Client: I want to learn what makes a nanobody hold one particular surface of a target, a MutT/NUDIX family protein from Planococcaceae. These are the two chains I start from.
Target sequence: MEMSNWKGAAGVCINEKNEVLLVLQGVPGEEKKWTVPAGGIEGAETVEQCCTREFFEETGLSVRVIEKLSTRAGEYEDSKVSFEVVYFKVEVTGGEIVLHREDEWIADVAWKPIAEIRELEMTYPDDAELIESLAVQ
Starting nanobody: EVQLVESGGGLVQAGGSLRLFCAASGFTLSNPIVAWLRQAPGKRREWVALINSEDRTYYADSVKDRFTISRDNAKNTVSLQMNSLKPEDTAIYFCARVFLGIPSLWGQGTQVTVSS
Which surface does the binder cover?

Consultant: A mostly apolar patch with acidic edges. The target's Trp105 is in a loop, beside the Val27–Gly29 loop. The binder's Ala35, Trp47, Leu50, Val98 and Pro103 gather on Trp105, and its Tyr58 covers Pro28 and Gly29. Further along, the target strands offer Trp6 and Tyr76, met by Phe99, Ile102 and Ser104 from CDR3. At the acidic edge, the binder's Arg45 pairs with the target's Glu42, while its Asp61 sits uncomfortably near Glu104, a like charge. Numbering simply runs along each chain, not by an antibody scheme. The structures are modelled, and each effect on binding comes from a computed interface score, not an experiment. Whether any of these designs really binds is unknown.

Client: Let's call the best design so far the parent, beginning with this one. Take three CDR3 mutations together: glutamate in place of Leu100, serine in place of Gly101 and histidine in place of Ile102. Is the predicted binding higher or lower?

Consultant: Higher, by prediction, so this variant becomes the parent. Before, the binder's Leu100 lies against the target's Tyr124, Gly101 only grazes Val27 and Trp105, and Ile102 rests on Trp6 and Gly39. Glu100 stays on Tyr124, hydrogen-bonds to it and forms a salt bridge with the target's Arg72. Ser101 settles on Gln25 and Gly26, and His102 hydrogen-bonds to the backbone of Ala38 while touching Gly39. The likely reason is that polar side chains find partners here that apolar ones can't use, though the credit can't be divided among the three.

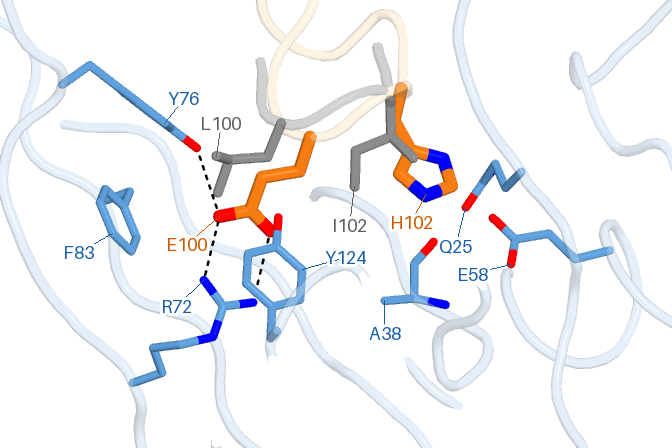
Glutamate in place of Leu100 and histidine in place of Ile102, near the target's Arg72, Tyr124 and Ala38; the old side chains are gray, the new ones orange and the target's residues blue. Each close-up shows one of several predicted models, with close polar atoms joined by dashes; the text goes by what most predictions agree on, which may be fewer bonds.

Client: Now isoleucine in place of Leu50, in CDR2. Does that variant gain or lose affinity relative to the parent?

Consultant: It loses affinity, according to the prediction, and the parent stays. Leu50 lies on the target's Val27 and Trp105. Ile50 touches both and Pro28 as well, so its own contacts don't explain the drop. Elsewhere, the binder's Trp47 and Asn52 gain hydrogen bonds to the target's Asp103 backbone and Glu30, and Tyr58 reaches Glu30. But Ala35 comes away from Trp105, and Arg45 loses its salt bridge with Glu42, which may account for part of the loss.

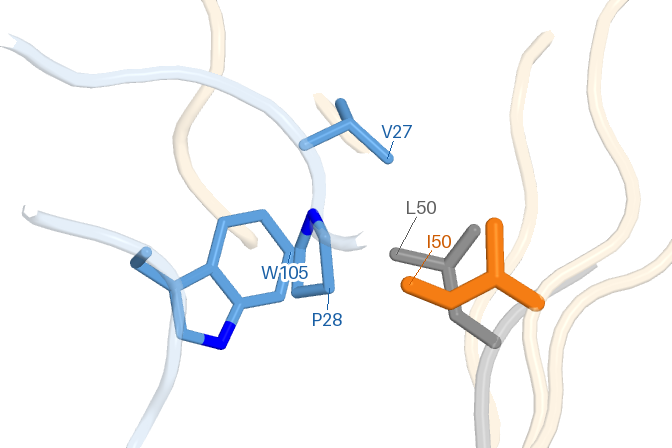
Isoleucine in place of Leu50, near the target's Val27, Pro28 and Trp105.

Client: Consider tyrosine in place of Leu50, isoleucine in place of Tyr58 and arginine in place of Phe99. Would these mutations likely compromise the hold on the target?

Consultant: Yes, by a large predicted margin, so the parent stays. It has Leu50 on the target's Val27 and Trp105, Tyr58 on Pro28 and Gly29, and Phe99 on Trp6, Tyr76 and Val81. For the variant, the model can't place the binder reliably, so no new contacts can be read. A charged arginine probably suits the apolar surface under Phe99 poorly, but nothing here separates the three mutations.

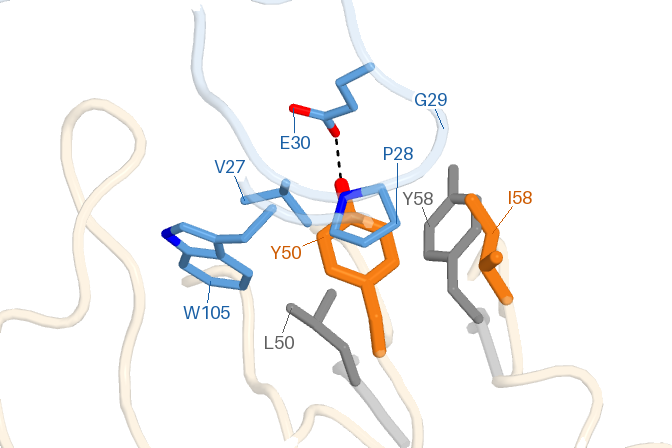
Tyrosine in place of Leu50 and isoleucine in place of Tyr58, near the target's Val27, Pro28, Gly29 and Trp105.

Client: What about isoleucine in place of Ser104, near the end of CDR3? Does the binder bind more or less avidly?

Consultant: More avidly, the prediction says, and this variant is the new parent. Ser104 touches only the target's Trp6, whereas Ile104 covers Trp6, Tyr76 and Val81. The binder's Ser101 also gains a hydrogen bond to the backbone of Val27. There is a price: Glu100 loses its salt bridge with Arg72, and His102 its hydrogen bond to Ala38. The larger apolar side chain presumably suits this apolar patch well enough to outweigh that.

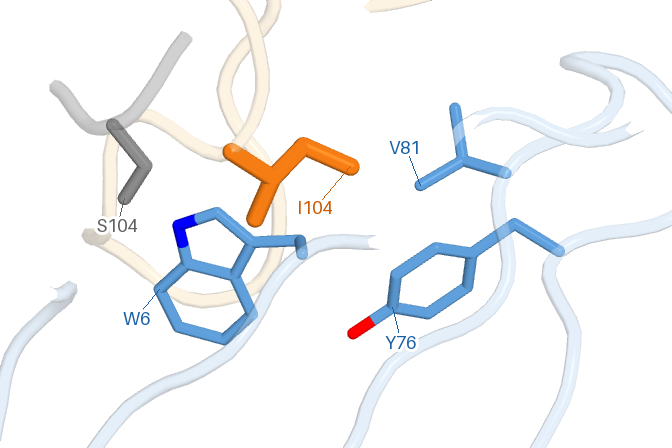
Isoleucine in place of Ser104, near the target's Trp6, Tyr76 and Val81.

Client: Suppose the parent takes on glycine in place of Asn31, glycine in place of Pro103 and phenylalanine in place of Ile104. How would binding shift?

Consultant: It would likely weaken, so the parent is kept. Position 31, in CDR1, meets no target residue either way. Pro103 rests on the target's Trp105, while Gly103 merely brushes Trp6. Phe104 trades the side-chain contacts of Ile104 for Trp105, with its backbone hydrogen-bonding to Trp6. Val2 and Phe99 gain contact with Val81, but Ser101 loses its bond to Val27, and the salt bridges from Arg44 to Glu102 and from Arg45 to Glu42 disappear. Losing two charge pairs could explain the result; which mutation is responsible stays open.

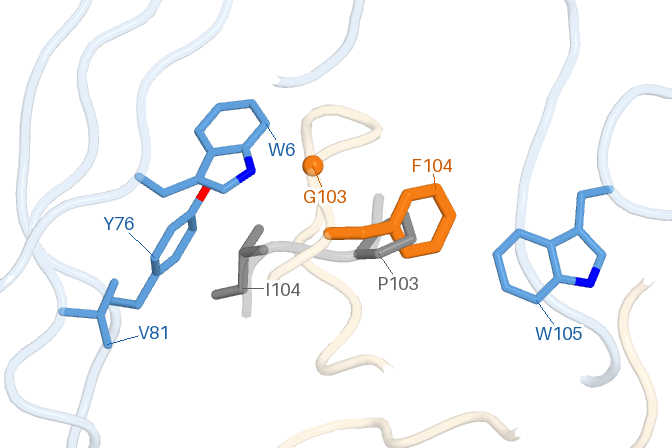
Glycine in place of Pro103 and phenylalanine in place of Ile104, near the target's Trp6, Tyr76, Val81 and Trp105.

Client: Next, valine in place of Tyr58 with valine in place of His102. Is predicted binding higher or lower?

Consultant: Much lower in the prediction, and the parent stands. Tyr58 covers the target's Pro28 and Gly29, while Val58 keeps only Pro28. His102 makes light contact with several residues, among them Trp6, Gln25 and Tyr124; Val102 sits more firmly on Trp6. Around them, Ala35 and Leu50 lose Trp105, and Ser101 loses Gln25. Valine is probably too small to replace tyrosine over the loop, but the two mutations aren't tested apart.

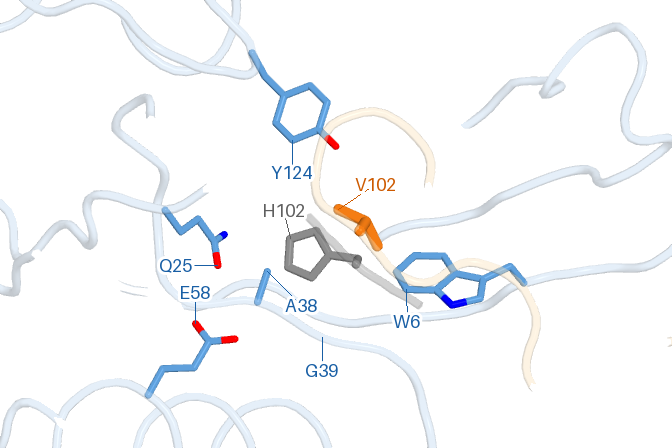
Valine in place of His102, near the target's Trp6, Gln25, Ala38, Gly39, Glu58 and Tyr124.

Client: Does tyrosine in place of Phe27, in CDR1, gain or lose affinity relative to the parent?

Consultant: Neither, as far as the prediction can tell, so the parent is unchanged. Phe27 just skims the target's Met1 and Lys80. Tyr27 rests more squarely on Lys80, but the binder's Val2 lets go of Ser4. One small contact seems to be exchanged for another.

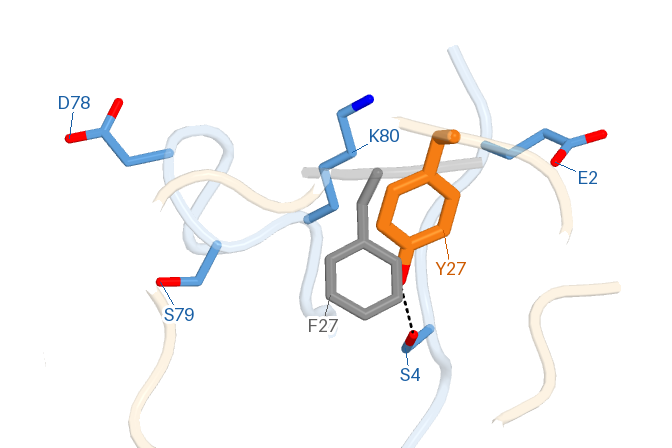
Tyrosine in place of Phe27, near the target's Glu2, Ser4, Ser79 and Lys80.

Client: Would glutamate in place of Pro32, in CDR1, and isoleucine in place of Arg56, in CDR2, compromise the hold?

Consultant: Unlikely; the predicted hold tightens, and this variant becomes the parent. The contacts don't really show why. Pro32 and Arg56 touch nothing on the target, Glu32 only skims Ser79, and Ile56 still touches nothing. Elsewhere, the binder's Glu46 comes to lie against Glu102 and Trp106 against Glu42, while Arg97 gives up a hydrogen bond to Ser79. The pair has to be credited jointly.

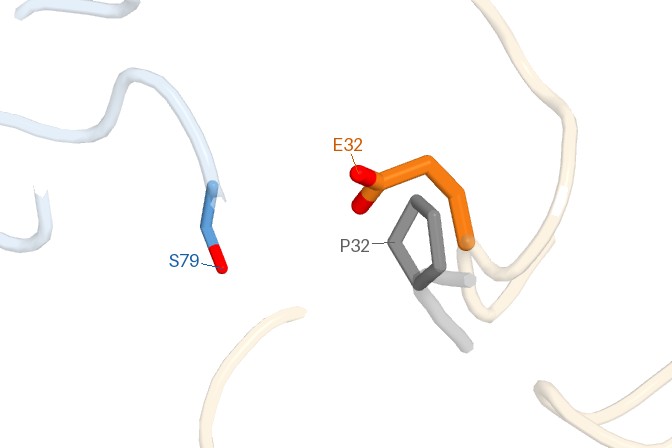
Glutamate in place of Pro32, near the target's Ser79.

Client: With alanine in place of Val98, in CDR3, does the binder hold more or less avidly?

Consultant: Less avidly, by prediction, and the parent remains. Val98 lies on the target's Trp105. Ala98 still touches it, but with a smaller side chain, and Leu50 loses Trp105 too, while Trp106 loses Glu42. Less apolar surface against that tryptophan is the probable reason, and here the mutation stands alone.

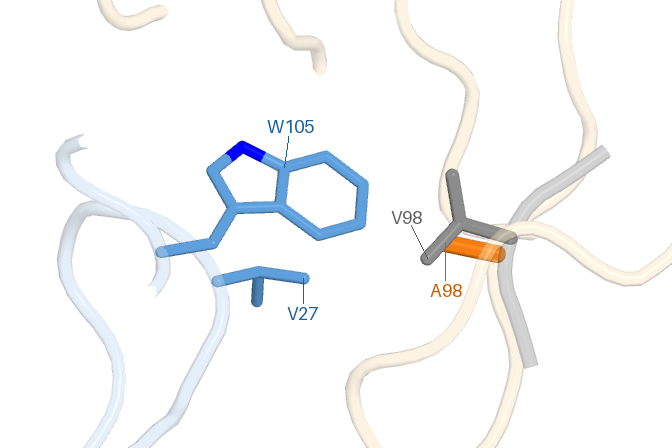
Alanine in place of Val98, near the target's Val27 and Trp105.

Client: How would binding shift with asparagine in place of Gly26, leucine in place of Tyr58 and proline in place of Arg97?

Consultant: It would probably weaken, so the parent stays. Gly26 only skims the target's Lys80, and Asn26 misses it. Leu58 makes just slight contact with Pro28 and Gly29, where Tyr58 lies firmly. Arg97 hydrogen-bonds to Ser4 and to the backbone of Ser79; Pro97 touches nothing. Phe27, Glu32 and Ile33 gain contacts with Val81, Ser79 and Val27, but Val2, Ala35 and Glu46 lose theirs with Glu2, Trp105 and Glu102. Proline can't replace arginine's polar contacts, a likely factor, though the three changes are not separated.

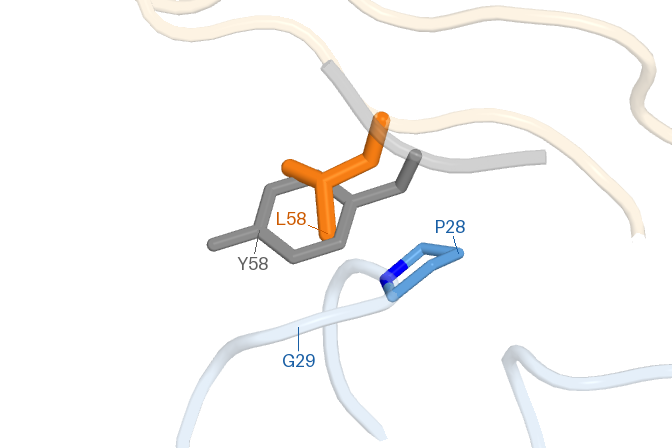
Leucine in place of Tyr58, near the target's Pro28 and Gly29.

Client: Take valine in place of Leu29, in CDR1, and valine in place of Pro103. Higher or lower?

Consultant: Neither; predicted binding is essentially the same, and the parent is kept. Position 29 meets no target residue before or after. Val103 stays on the target's Trp105, as Pro103 does, and its backbone hydrogen-bonds to Trp6. Against that, Glu100 no longer lies on Tyr124, nor Trp106 on Glu42. Valine is apolar too, which probably keeps Trp105 satisfied.

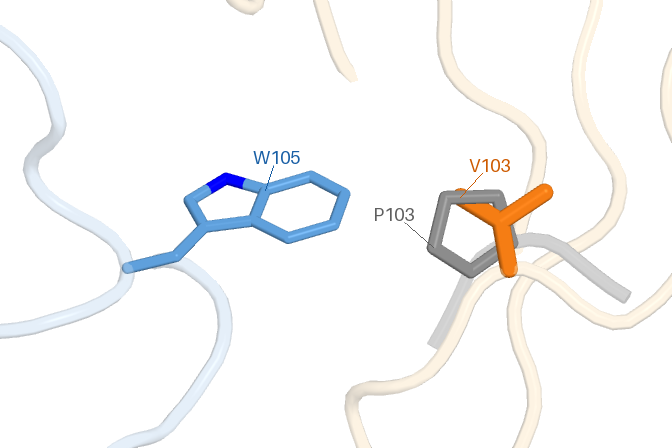
Valine in place of Pro103, near the target's Trp105.

Client: And glycine in place of Asn31, isoleucine in place of Phe99 and valine in place of Pro103: does that variant gain or lose affinity?

Consultant: No predicted gain or loss, so the parent stands. Position 31 remains clear of the target. Ile99 covers Tyr76 and Val81 just as Phe99 does, and Val103 keeps Trp105 and adds the backbone bond to Trp6. Arg44 swaps its salt bridge from Glu102 to Asp103, while Trp47 loses Glu104 and Leu50 loses Trp105. An apolar side chain at 99 seems to suffice without an aromatic ring.

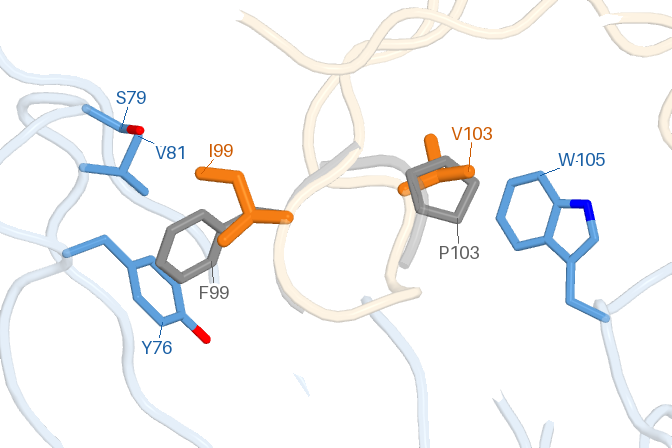
Isoleucine in place of Phe99 and valine in place of Pro103, near the target's Tyr76, Val81 and Trp105.

Client: If Asn31 is kept, would isoleucine in place of Phe99 and valine in place of Pro103 compromise the hold?

Consultant: Unlikely; the predicted hold stays about the same, as does the parent. Ile99 again covers the target's Tyr76 and Val81, and Val103 again rests on Trp105, this time without the backbone bond to Trp6. Arg44 again pairs with Asp103 instead of Glu102. One acidic partner replacing another may be why little changes.

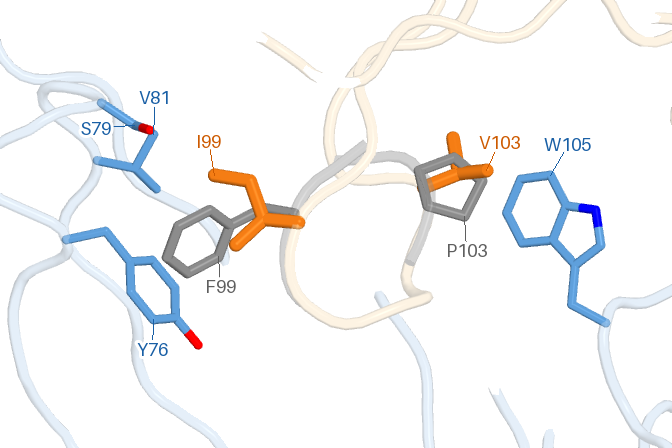
Isoleucine in place of Phe99 and valine in place of Pro103 with Asn31 kept, near the target's Tyr76, Val81 and Trp105.

Client: Try isoleucine in place of Ala35, valine in place of Phe99 and leucine in place of Ile104. More or less avid?

Consultant: Far less avid, by prediction, and the parent stays. Ile35 still touches the target's Trp105, but Leu50 and Val98 lose it, although Leu37 gains it. Val99 keeps Tyr76 and drops Val81; Leu104 keeps Trp6 and also drops Val81. Gly26 and Arg97 pick up Lys80 and Ser79, while Glu46 loses Glu102. The bulkier residue at 35 may push its neighbours off Trp105, but the blame can't be assigned.

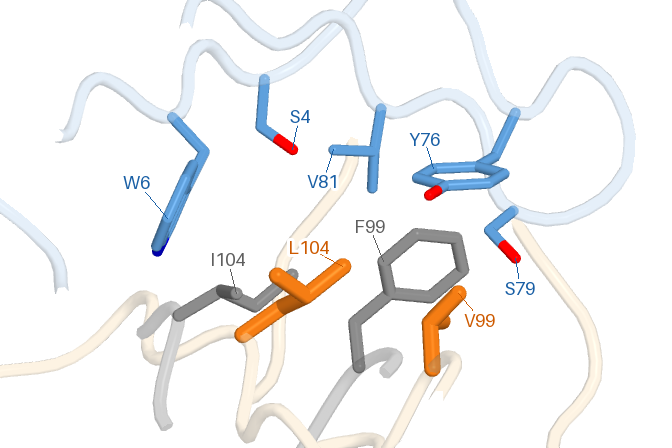
Valine in place of Phe99 and leucine in place of Ile104, near the target's Trp6, Tyr76 and Val81.

Client: How would binding shift with glycine in place of Asn31 alone?

Consultant: It would probably not shift, and the parent is kept. Neither residue touches the target, which fits. It also suggests that, in the earlier variant with Gly103 and Phe104, the loss came mainly from those two.

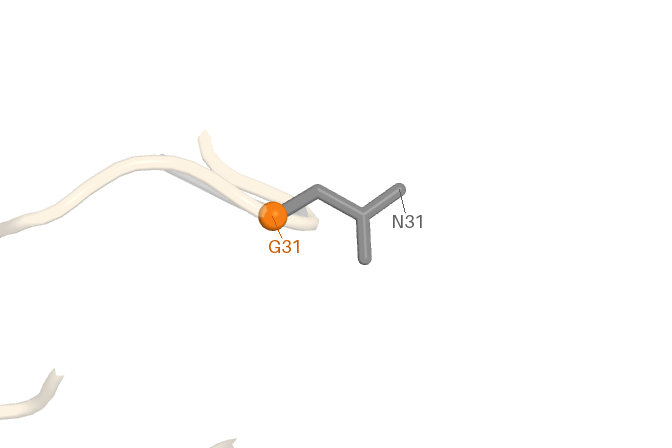
Glycine in place of Asn31, with no target residue close enough to be drawn.

Client: Is binding higher or lower with tryptophan in place of Phe99?

Consultant: Neither; the prediction is essentially level, so the parent stays. Phe99 lies on the target's Tyr76 and Val81. Trp99 keeps Tyr76, leaves Val81 and reaches Trp6 and Phe83, while Glu100 loses its hydrogen bond to Tyr76. The larger ring seems to find other apolar partners without a net benefit.

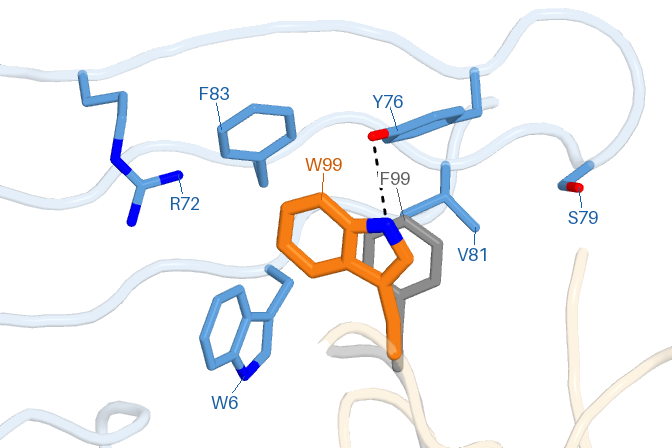
Tryptophan in place of Phe99, near the target's Trp6, Tyr76, Val81 and Phe83.

Client: Does proline in place of Ser101 gain or lose affinity relative to the parent?

Consultant: It loses a great deal, by prediction, and the parent stands. Ser101 rests on the target's Gln25 and hydrogen-bonds to the backbone of Val27. Pro101 keeps Gln25 but not that bond, since its side chain has no hydroxyl. The whole binder also shifts: Val2 moves from Glu2 to Ser79, Ile104 gains Tyr76, Ala35 leaves Trp105, and Arg44 loses its bond to the backbone of Glu57.

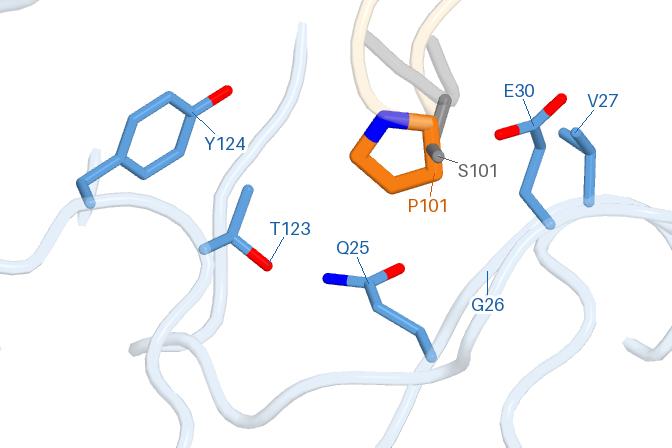
Proline in place of Ser101, near the target's Gln25, Gly26, Val27 and Tyr124.

Client: Would glutamine in place of Leu50 with tyrosine in place of Phe99 compromise the hold?

Consultant: Yes, strongly, in the prediction, so the parent is unchanged. Gln50 keeps the target's Val27 and hydrogen-bonds to the backbone of Pro28, but loses Trp105. Tyr99 keeps Tyr76 and loses Val81. Pro103 gains a backbone bond to Trp6 and Ile104 gains Tyr76, while Ala35 leaves Trp105 and both Arg44 and Glu46 lose Glu102. A polar side chain probably serves Trp105 less well than leucine, though the two mutations are tested only together.

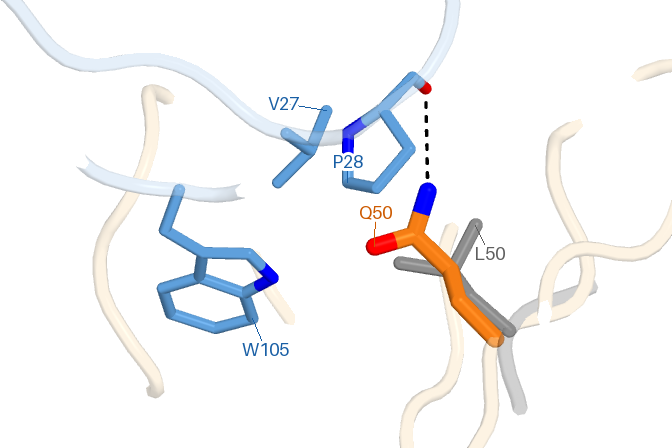
Glutamine in place of Leu50, near the target's Val27, Pro28 and Trp105.

Client: Which design stands best after all this?

Consultant: The parent carrying Glu32, Ile56, Glu100, Ser101, His102 and Ile104, predicted to bind far better than the starting nanobody.
Best design: EVQLVESGGGLVQAGGSLRLFCAASGFTLSNEIVAWLRQAPGKRREWVALINSEDITYYADSVKDRFTISRDNAKNTVSLQMNSLKPEDTAIYFCARVFESHPILWGQGTQVTVSS

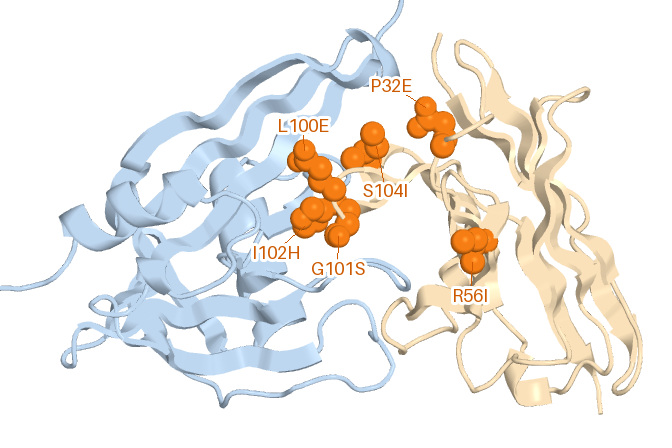
The whole complex, with the target in pale blue, the binder in pale orange and the side chains that differ from the start as orange spheres.

Client: So what does this target want from a binder?

Consultant: Above all, the predictions favor a snug apolar cluster on the target's Trp105. Leucine at 50 and valine at 98 are the best residues tried there, since isoleucine at 50 and alanine at 98 each lose on their own. Position 103 accepts proline or valine; glycine appears only in a losing combination. On the strand patch of Trp6, Tyr76 and Val81, isoleucine at 104 is favored over serine, while phenylalanine and leucine there lose in company with other changes. Position 99 wants an apolar side chain: phenylalanine and tryptophan score alike, and isoleucine holds level alongside Val103.

Polar contacts matter in a few places. Serine at 101 is favored for its bond to the backbone of Val27, and proline there is best avoided. Arginines at 44 and 45 suit the acidic edge, and arginine at 97 can reach Ser4 and Ser79, though 44 and 45 are never mutated and 97 only alongside others. Tyrosine at 58 looks worth keeping over Pro28 and Gly29, as every replacement loses, always in combination. Glu100 and His102 arrive in a favorable set, so their separate worth is unknown, as is that of Glu32 and Ile56. Positions 27 and 31 look tolerant, and offer little to gain from the changes tried.